The target is the fructose PTS transporter subunit IIA: MLISKKLINMNIQADNKNGIIDQLAILANADSRLNDLDTFRQAVYDREAEVSTSLGYSVAVPHGKTDAVREPFVCFAKSTKGVMWNKQLVHLVFMIGVPLDAEGNDYLNILANIARNIMNEEFRDDLFKTTDKNQVINIINNGEKEG

The starting design is a 94-residue minibinder: MREEIEKKLEKELKNGLQILKILYSAYVEEVKDEKIREKAEKVYEKIEAKVRKKYEKVRENELDEDSEEKFREYLQAMVEVLEEELSDLLDEER

The predicted pose of the binder on its target:
């Protein structure tokens, strides 16, 4: 499973985007998704520095493809206050990690599905309103089917 | 009011272009063959130009409450076209 309840933070708080990335990487590491926490964090920082992953709609998708990832995963975080992410206030974060040897289309399909779903206001509203991690998983999984 | 609708359209354009850029950036990182990368760049540039032309056409016509939603639907379609064309190019490389 790409996403599990262990990969969800329903009200994340951080001073900046790296704080969000750090907290979500810790969740991924605790769910046995990473071989090397520090290497993964650095890969996500480096990718974010190339092209910021704030997508608009108050959403960011930090991501990394590295041998520090053991199993593919998606972390989800919601921030009630929001975090400034490259001059945009972001309230929803999807962090994606895949192993370096992952097929390009598999990795890119995860990213593209998230990007298409966030353009749907109902998808974003459902994620904002829920307080149930199981519902978050259902919303994300149903979005993939509707996408 | 027309001015409010125009601001929402401009925001949709900016959001759509950013999404296209992030997807393109991720796809091009996976491409190893320079000829395939050149094809991917042309696909991206063509789609970006179509989105910008559609934006100007919508903006020049009579704006109403449906204009923003119809433009967003067009953006969603262009994201799908970009994804499909870039995925096909990546498959061609294999």
């Amino acid at each position: 499973m790409l996403i599990s309840k262990k990969l969800i933070n329903m009200n994340i708080q951080a001073d900046n985007k790296n704080g969000i990335i750090d907290q979500l990487a810790i969740l991924a590491n605790a769910d046995s998704r990473l071989n090397d926490l520090d290497t993964f964090r650095q890969a996500v920082y480096d990718r974010e520095a190339e092209v910021s992953t704030s997508l608009g709609y108050s959403v960011a998708v930090p991501h990394g493809k590295t041998d520090a990832v053991r199993e593919p995963f998606v972390c989800f975080a919601k921030s009630t206050k929001g975090v400034m992410w490259n001059k945009q206030l972001v309230h929803l974060v999807f962090m994606i990690g895949v192993p370096l040897d992952a097929e390009g289309n598999d990795y890119l399909n995860i990213l593209a599905n998230i990007a298409r779903n966030i353009m749907n206001e109902e998808f974003r509203d459902d994620l904002f309103k829920t307080t149930d991690k199981n519902q978050v998983i259902n919303i994300i999984n149903n979005g993939e089917k509707e996408g | 009011m027309r001015e409010e609708i125009e601001k929402k359209l401009e925001k949709e354009l900016k959001n759509g272009l950013q999404i296209l850029k992030i997807l393109y950036s991720a796809y091009v990182e996976e491409v190893k063959d320079e000829k395939i990368r050149e094809k991917a760049e042309k696909v991206y540039e063509k789609i970006e130009a179509k989105v910008r032309k559609k934006y100007e056409k919508v903006r020049e016509n009579e704006l109403d409450e449906d204009s923003e939603e119809k433009f967003r639907e067009y953006l969603q379609a262009m994201v799908e076209v970009l994804e499909e064309e870039l995925s096909d190019l990546l498959d061609e490389e294999r």

The binder lays its first and third helices across a site of loops and helices. On the target, L55, L108, L111, A112 and M119 offer hydrophobic surface, while R47, K65, E103, N105 and R116 offer charged or polar partners. In helix 1 of the binder, I19, I22 and L23 rest on the hydrophobic surface and Q18 hydrogen-bonds to the target backbone at S52 and S54. Helix 3 runs from target M119 past R116 to N105. All structures and outcomes here come from a structural model, so they are plausible predictions that no experiment has checked.

The first design makes the changes L23K+L90F in the binder, and the calculation strongly disfavors it. Originally, L23 in helix 1 sits against target L111 and A112, and L90 in helix 3 against target G104 and N105. The altered binder cannot be placed reliably, so there are no new contacts to compare. Burying a charged lysine on hydrophobic surface is a likely cause, though the bulkier phenylalanine may contribute.

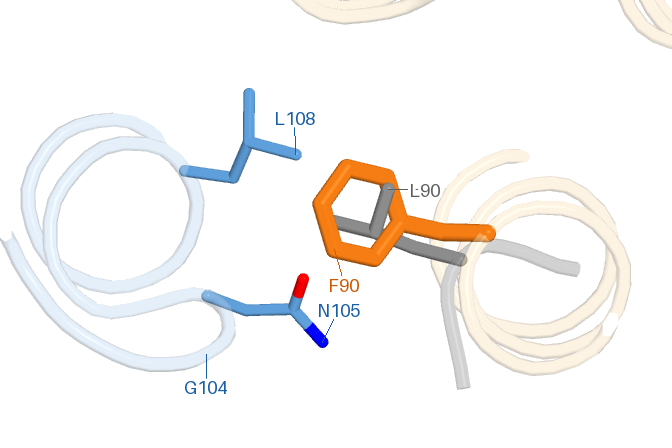
L90F beside target G104, N105 and L108, with the old side chain in gray, the new one in orange and target residues in blue. Here and below, any dashes link polar atoms that lie close in one sampled model; the text follows the consensus of the predictions, so the two can differ.

With L75W+S87N, again made on the starting design, the modelled interface deteriorates. Both positions are in helix 3. W75 touches target M119 as the leucine did, and N87 hydrogen-bonds to target N109 as well as to the serine's partner, N105. However, binder D91 loses its bond to that same N105, and binder E12 stops resting on target Y57. The asparagine may compete with D91, or the tryptophan may be too large. Neither change is kept.

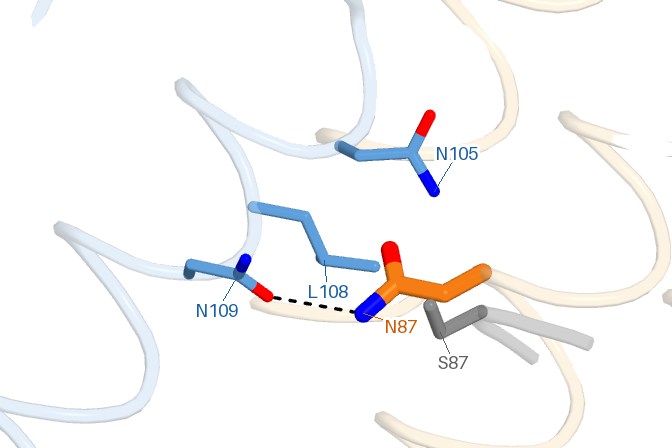
S87N with target N105, L108 and N109.

Next comes I22V, which the calculation favors. Valine is one carbon smaller than isoleucine and lies against the same target loop residues, T53 and L55, so the contacts alone do not explain the gain. Perhaps the smaller group lets helix 1 settle more comfortably against the loop. This becomes the best design so far, and V22 is carried forward.

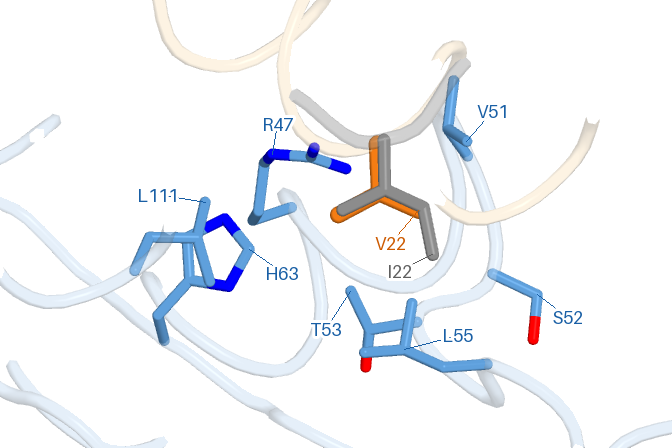
I22V among target residues including T53, L55 and H63.

Adding E30F+E83I leaves the modelled interface about as it was. In helix 1, F30 gives up a salt bridge to target K65 but still lies against it, and adds contact with target E103 and L108. In helix 3, I83 loses the salt bridge to target R116 while still touching it and A112, and binder E80 picks up a bridge to that arginine. The new contacts may offset the lost ones, and the pair is set aside.

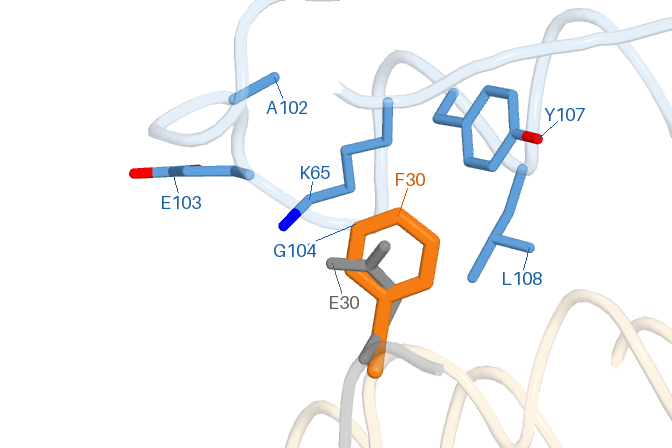
E30F near target K65, E103, G104, Y107 and L108.

E30F alone is neither favored nor disfavored, and is not kept. The ring contacts target K65, E103, G104 and Y107, apparently an even exchange for the glutamate and its salt bridge. This suggests that E83I is also close to neutral in the previous design.

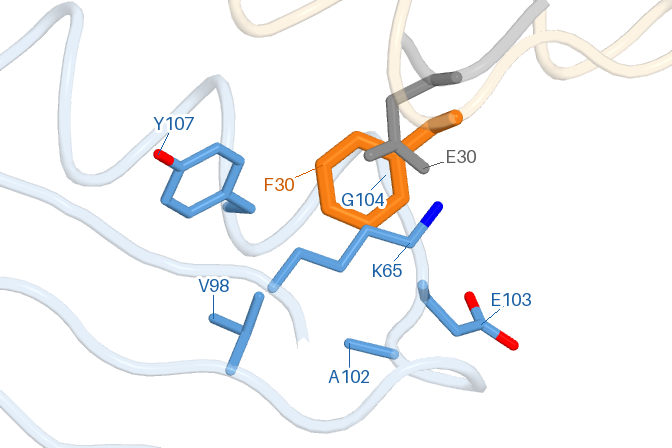
E30F with target K65, V98, A102, E103, G104 and Y107.

For K21I+E30A, both in helix 1, the calculation sees little difference. I21 leans on target V51 just as the lysine does, while A30 only grazes target K65, G104 and Y107. With glutamate, phenylalanine and alanine all faring similarly, binder position 30 seems to contribute less than its salt bridge would suggest. The I22V design remains the best so far.

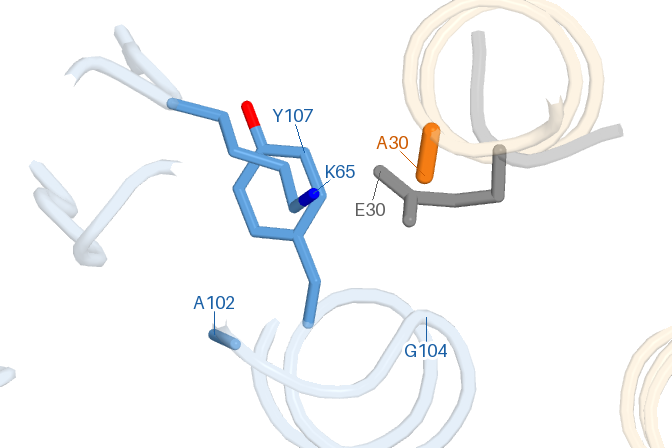
E30A facing target K65, A102, G104 and Y107.

The design with K21R+Q76I also comes out level, and is not adopted. R21 keeps the contact with target V51, and I76 in helix 3 keeps the one with target M119. The carbon stems of lysine, arginine and glutamine can cover a hydrophobic neighbor much as isoleucine does, which may explain the tolerance at both positions.

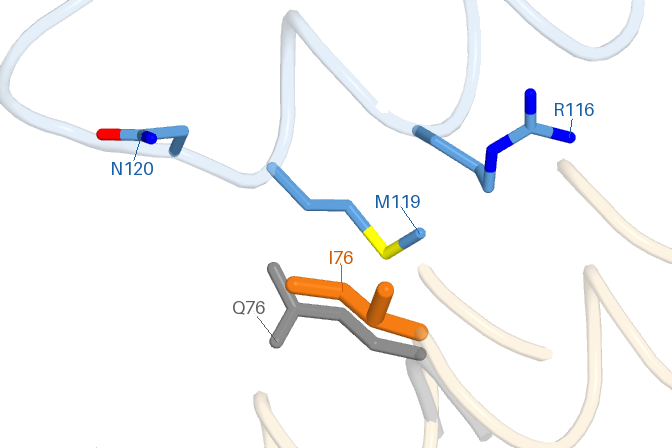
Q76I next to target R116, M119 and N120.

V22N is disfavored by the calculation. The asparagine makes a hydrogen bond to the backbone of target S54 and still touches L55, but loses the valine's contact with T53. Nearby, binder Q18 loses its bond to the backbone of target S52 while gaining one to S54, and binder K21 leaves target V51. A polar amide probably pays to shed water here and disturbs its neighbors, so valine stays.

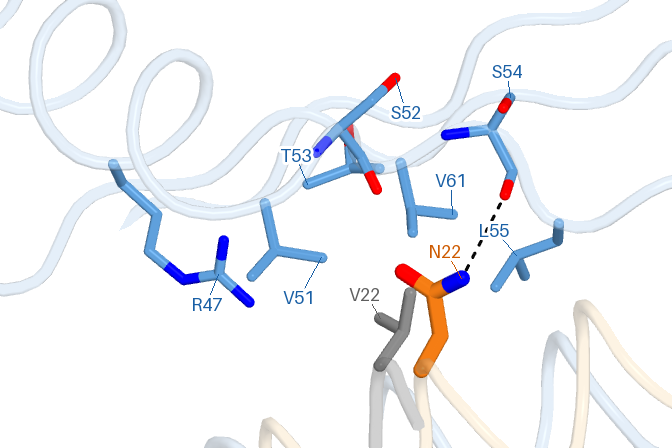
V22N against the target loop from V51 to L55, with R47 and V61 nearby.

With L23M, the modelled interface holds steady. The leucine contacts target L111 and A112, whereas the methionine contacts L108 and A112. A flexible hydrophobic side chain seems able to use another part of the same patch, consistent with the idea that charge is the trouble in the earlier lysine design. Leucine is retained.

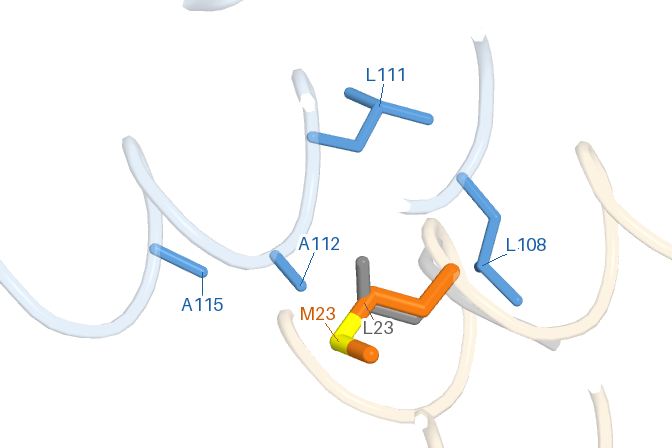
L23M with target L108, L111, A112 and A115.

The next design carries N15Y+A26K in helix 1, and the modelled interface deteriorates sharply. Y15 lies on target G56 and Y57, as the asparagine does. The small A26 only brushes target R47 and L111, but K26 presses against target Y107 and L111, and binder E30 loses its contact with that tyrosine. A long, positive side chain may be crowded here, and it sits near the like charges of target R47 and K65. This pair alone cannot show which change is responsible, and both are dropped.

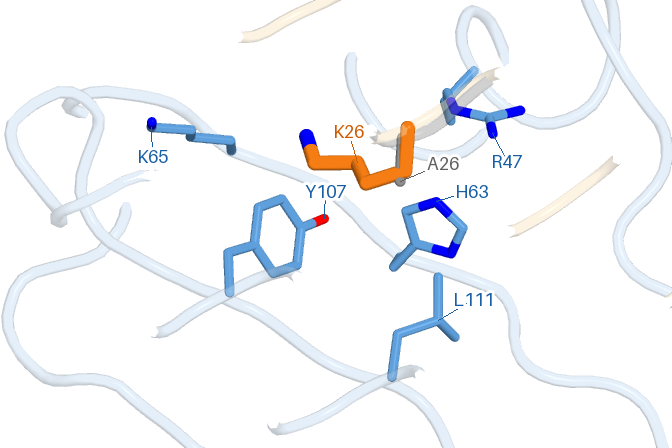
A26K amid target R47, H63, K65, Y107 and L111.

In helix 3, L86F+S87A makes no appreciable difference to the calculation. L86 has only a glancing contact with target L108, and F86 finds no consistent partner. A87 gives up the serine's hydrogen bond to target N105, which suggests that this bond is dispensable. The best design so far is unchanged.

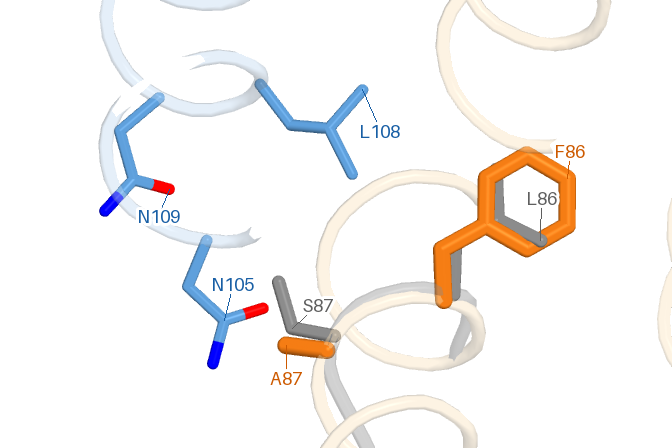
L86F and S87A near target N105, L108 and N109.

N15Y by itself leaves the modelled interface essentially the same, and is not kept. Tyrosine and asparagine both rest on target G56 and Y57, with no evident benefit from the ring. Since the tyrosine is harmless alone, the sharp decline with N15Y+A26K most likely comes from the lysine.

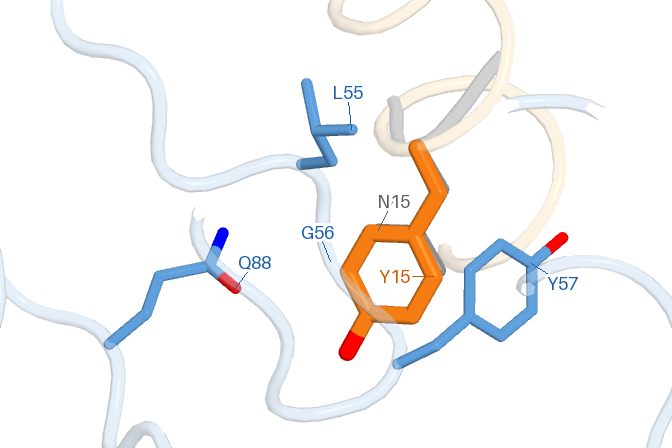
N15Y beside target L55, G56, Y57 and Q88.

With E12M+S25T, both in helix 1, the modelled interface improves. S25 hydrogen-bonds to target R47, whereas T25, with its extra methyl group, nestles against both R47 and V51. E12 hydrogen-bonds to and rests on target Y57, which M12 hardly reaches. Elsewhere, binder L23 gains contact with target L108, and binder R72 touches target M119 and hydrogen-bonds to N120, although a few other contacts lapse. Snugger packing by threonine is a plausible reason, but neither change is tested alone. Both join V22 in the new best design so far.

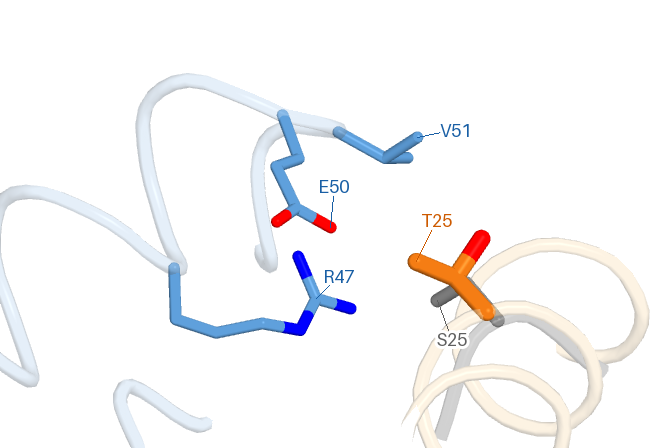
S25T with target R47, E50 and V51.

E68I+E83D, in helix 3, is disfavored by the calculation and discarded. Position 68 has no lasting target contact with either side chain. In the best design so far, E83 stretches across target L108, N109 and A112, hydrogen-bonds to N109 and forms a salt bridge with R116. Aspartate, one carbon shorter, retains only the contact with target A112. Since uncharged isoleucine is tolerated here and still touches target R116, lost packing is a likelier cause than the lost salt bridge alone, though E68I may play a part.

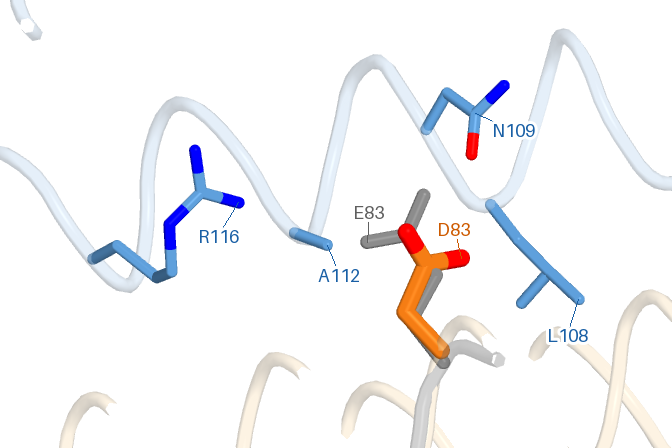
E83D facing target L108, N109, A112 and R116.

K57E is neither favored nor disfavored. This binder position lies in helix 2, and neither lysine nor glutamate makes a persistent contact with the target, which probably explains why reversing the charge matters so little. The lysine stays.

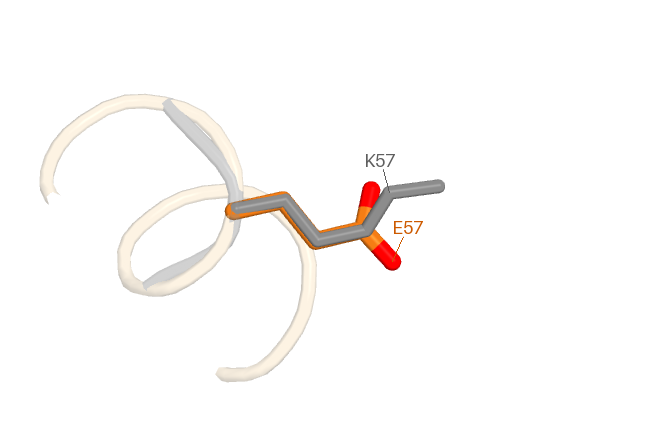
K57E on the binder, with no target residue close enough to be drawn.

The best design overall carries E12M+I22V+S25T, and the calculation strongly favors it over the start: MREEIEKKLEKMLKNGLQILKVLYTAYVEEVKDEKIREKAEKVYEKIEAKVRKKYEKVRENELDEDSEEKFREYLQAMVEVLEEELSDLLDEER

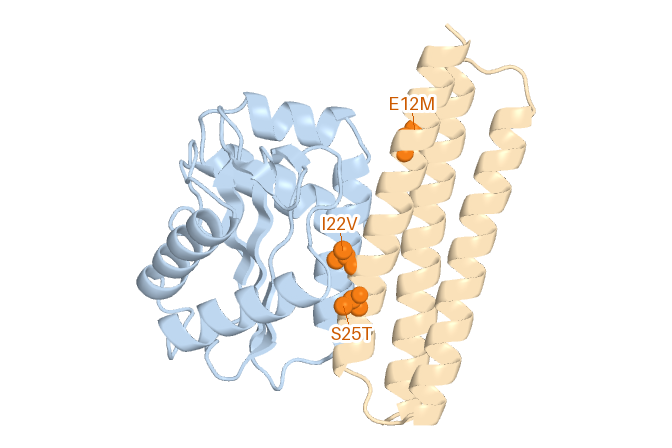
The whole final complex, with the target in pale blue, the binder in pale orange and the side chains changed by E12M+I22V+S25T as orange spheres.

Against this target, the predictions favor a closely fitted hydrophobic face on helix 1. Binder I19 covers target L55 and M119, and position 23 takes leucine or methionine against the patch around target A112. At position 22, valine is preferred to both the larger isoleucine and the polar asparagine. Threonine at 25, against target R47 and V51, is favored together with methionine at 12. Around this face, binder Q18 hydrogen-bonds to the target loop backbone and binder E29 pairs with target R47, though neither is varied here.

On helix 3, binder R72, L75 and Q76 surround target M119, and position 83 appears to need a side chain that reaches both A112 and R116 of the target, as glutamate and isoleucine do. Binder positions 15, 21, 30, 57, 76 and 86 accept the alternatives tried without gain. The predictions argue against lysine at 26, where alanine fits, and probably against lysine at 23 and aspartate at 83. L90F, L75W, S87N and E68I appear only in disfavored pairs, so their own effects are unresolved. Overall, the modelled interface seems to reward a side chain of the right size more than an added hydrogen bond.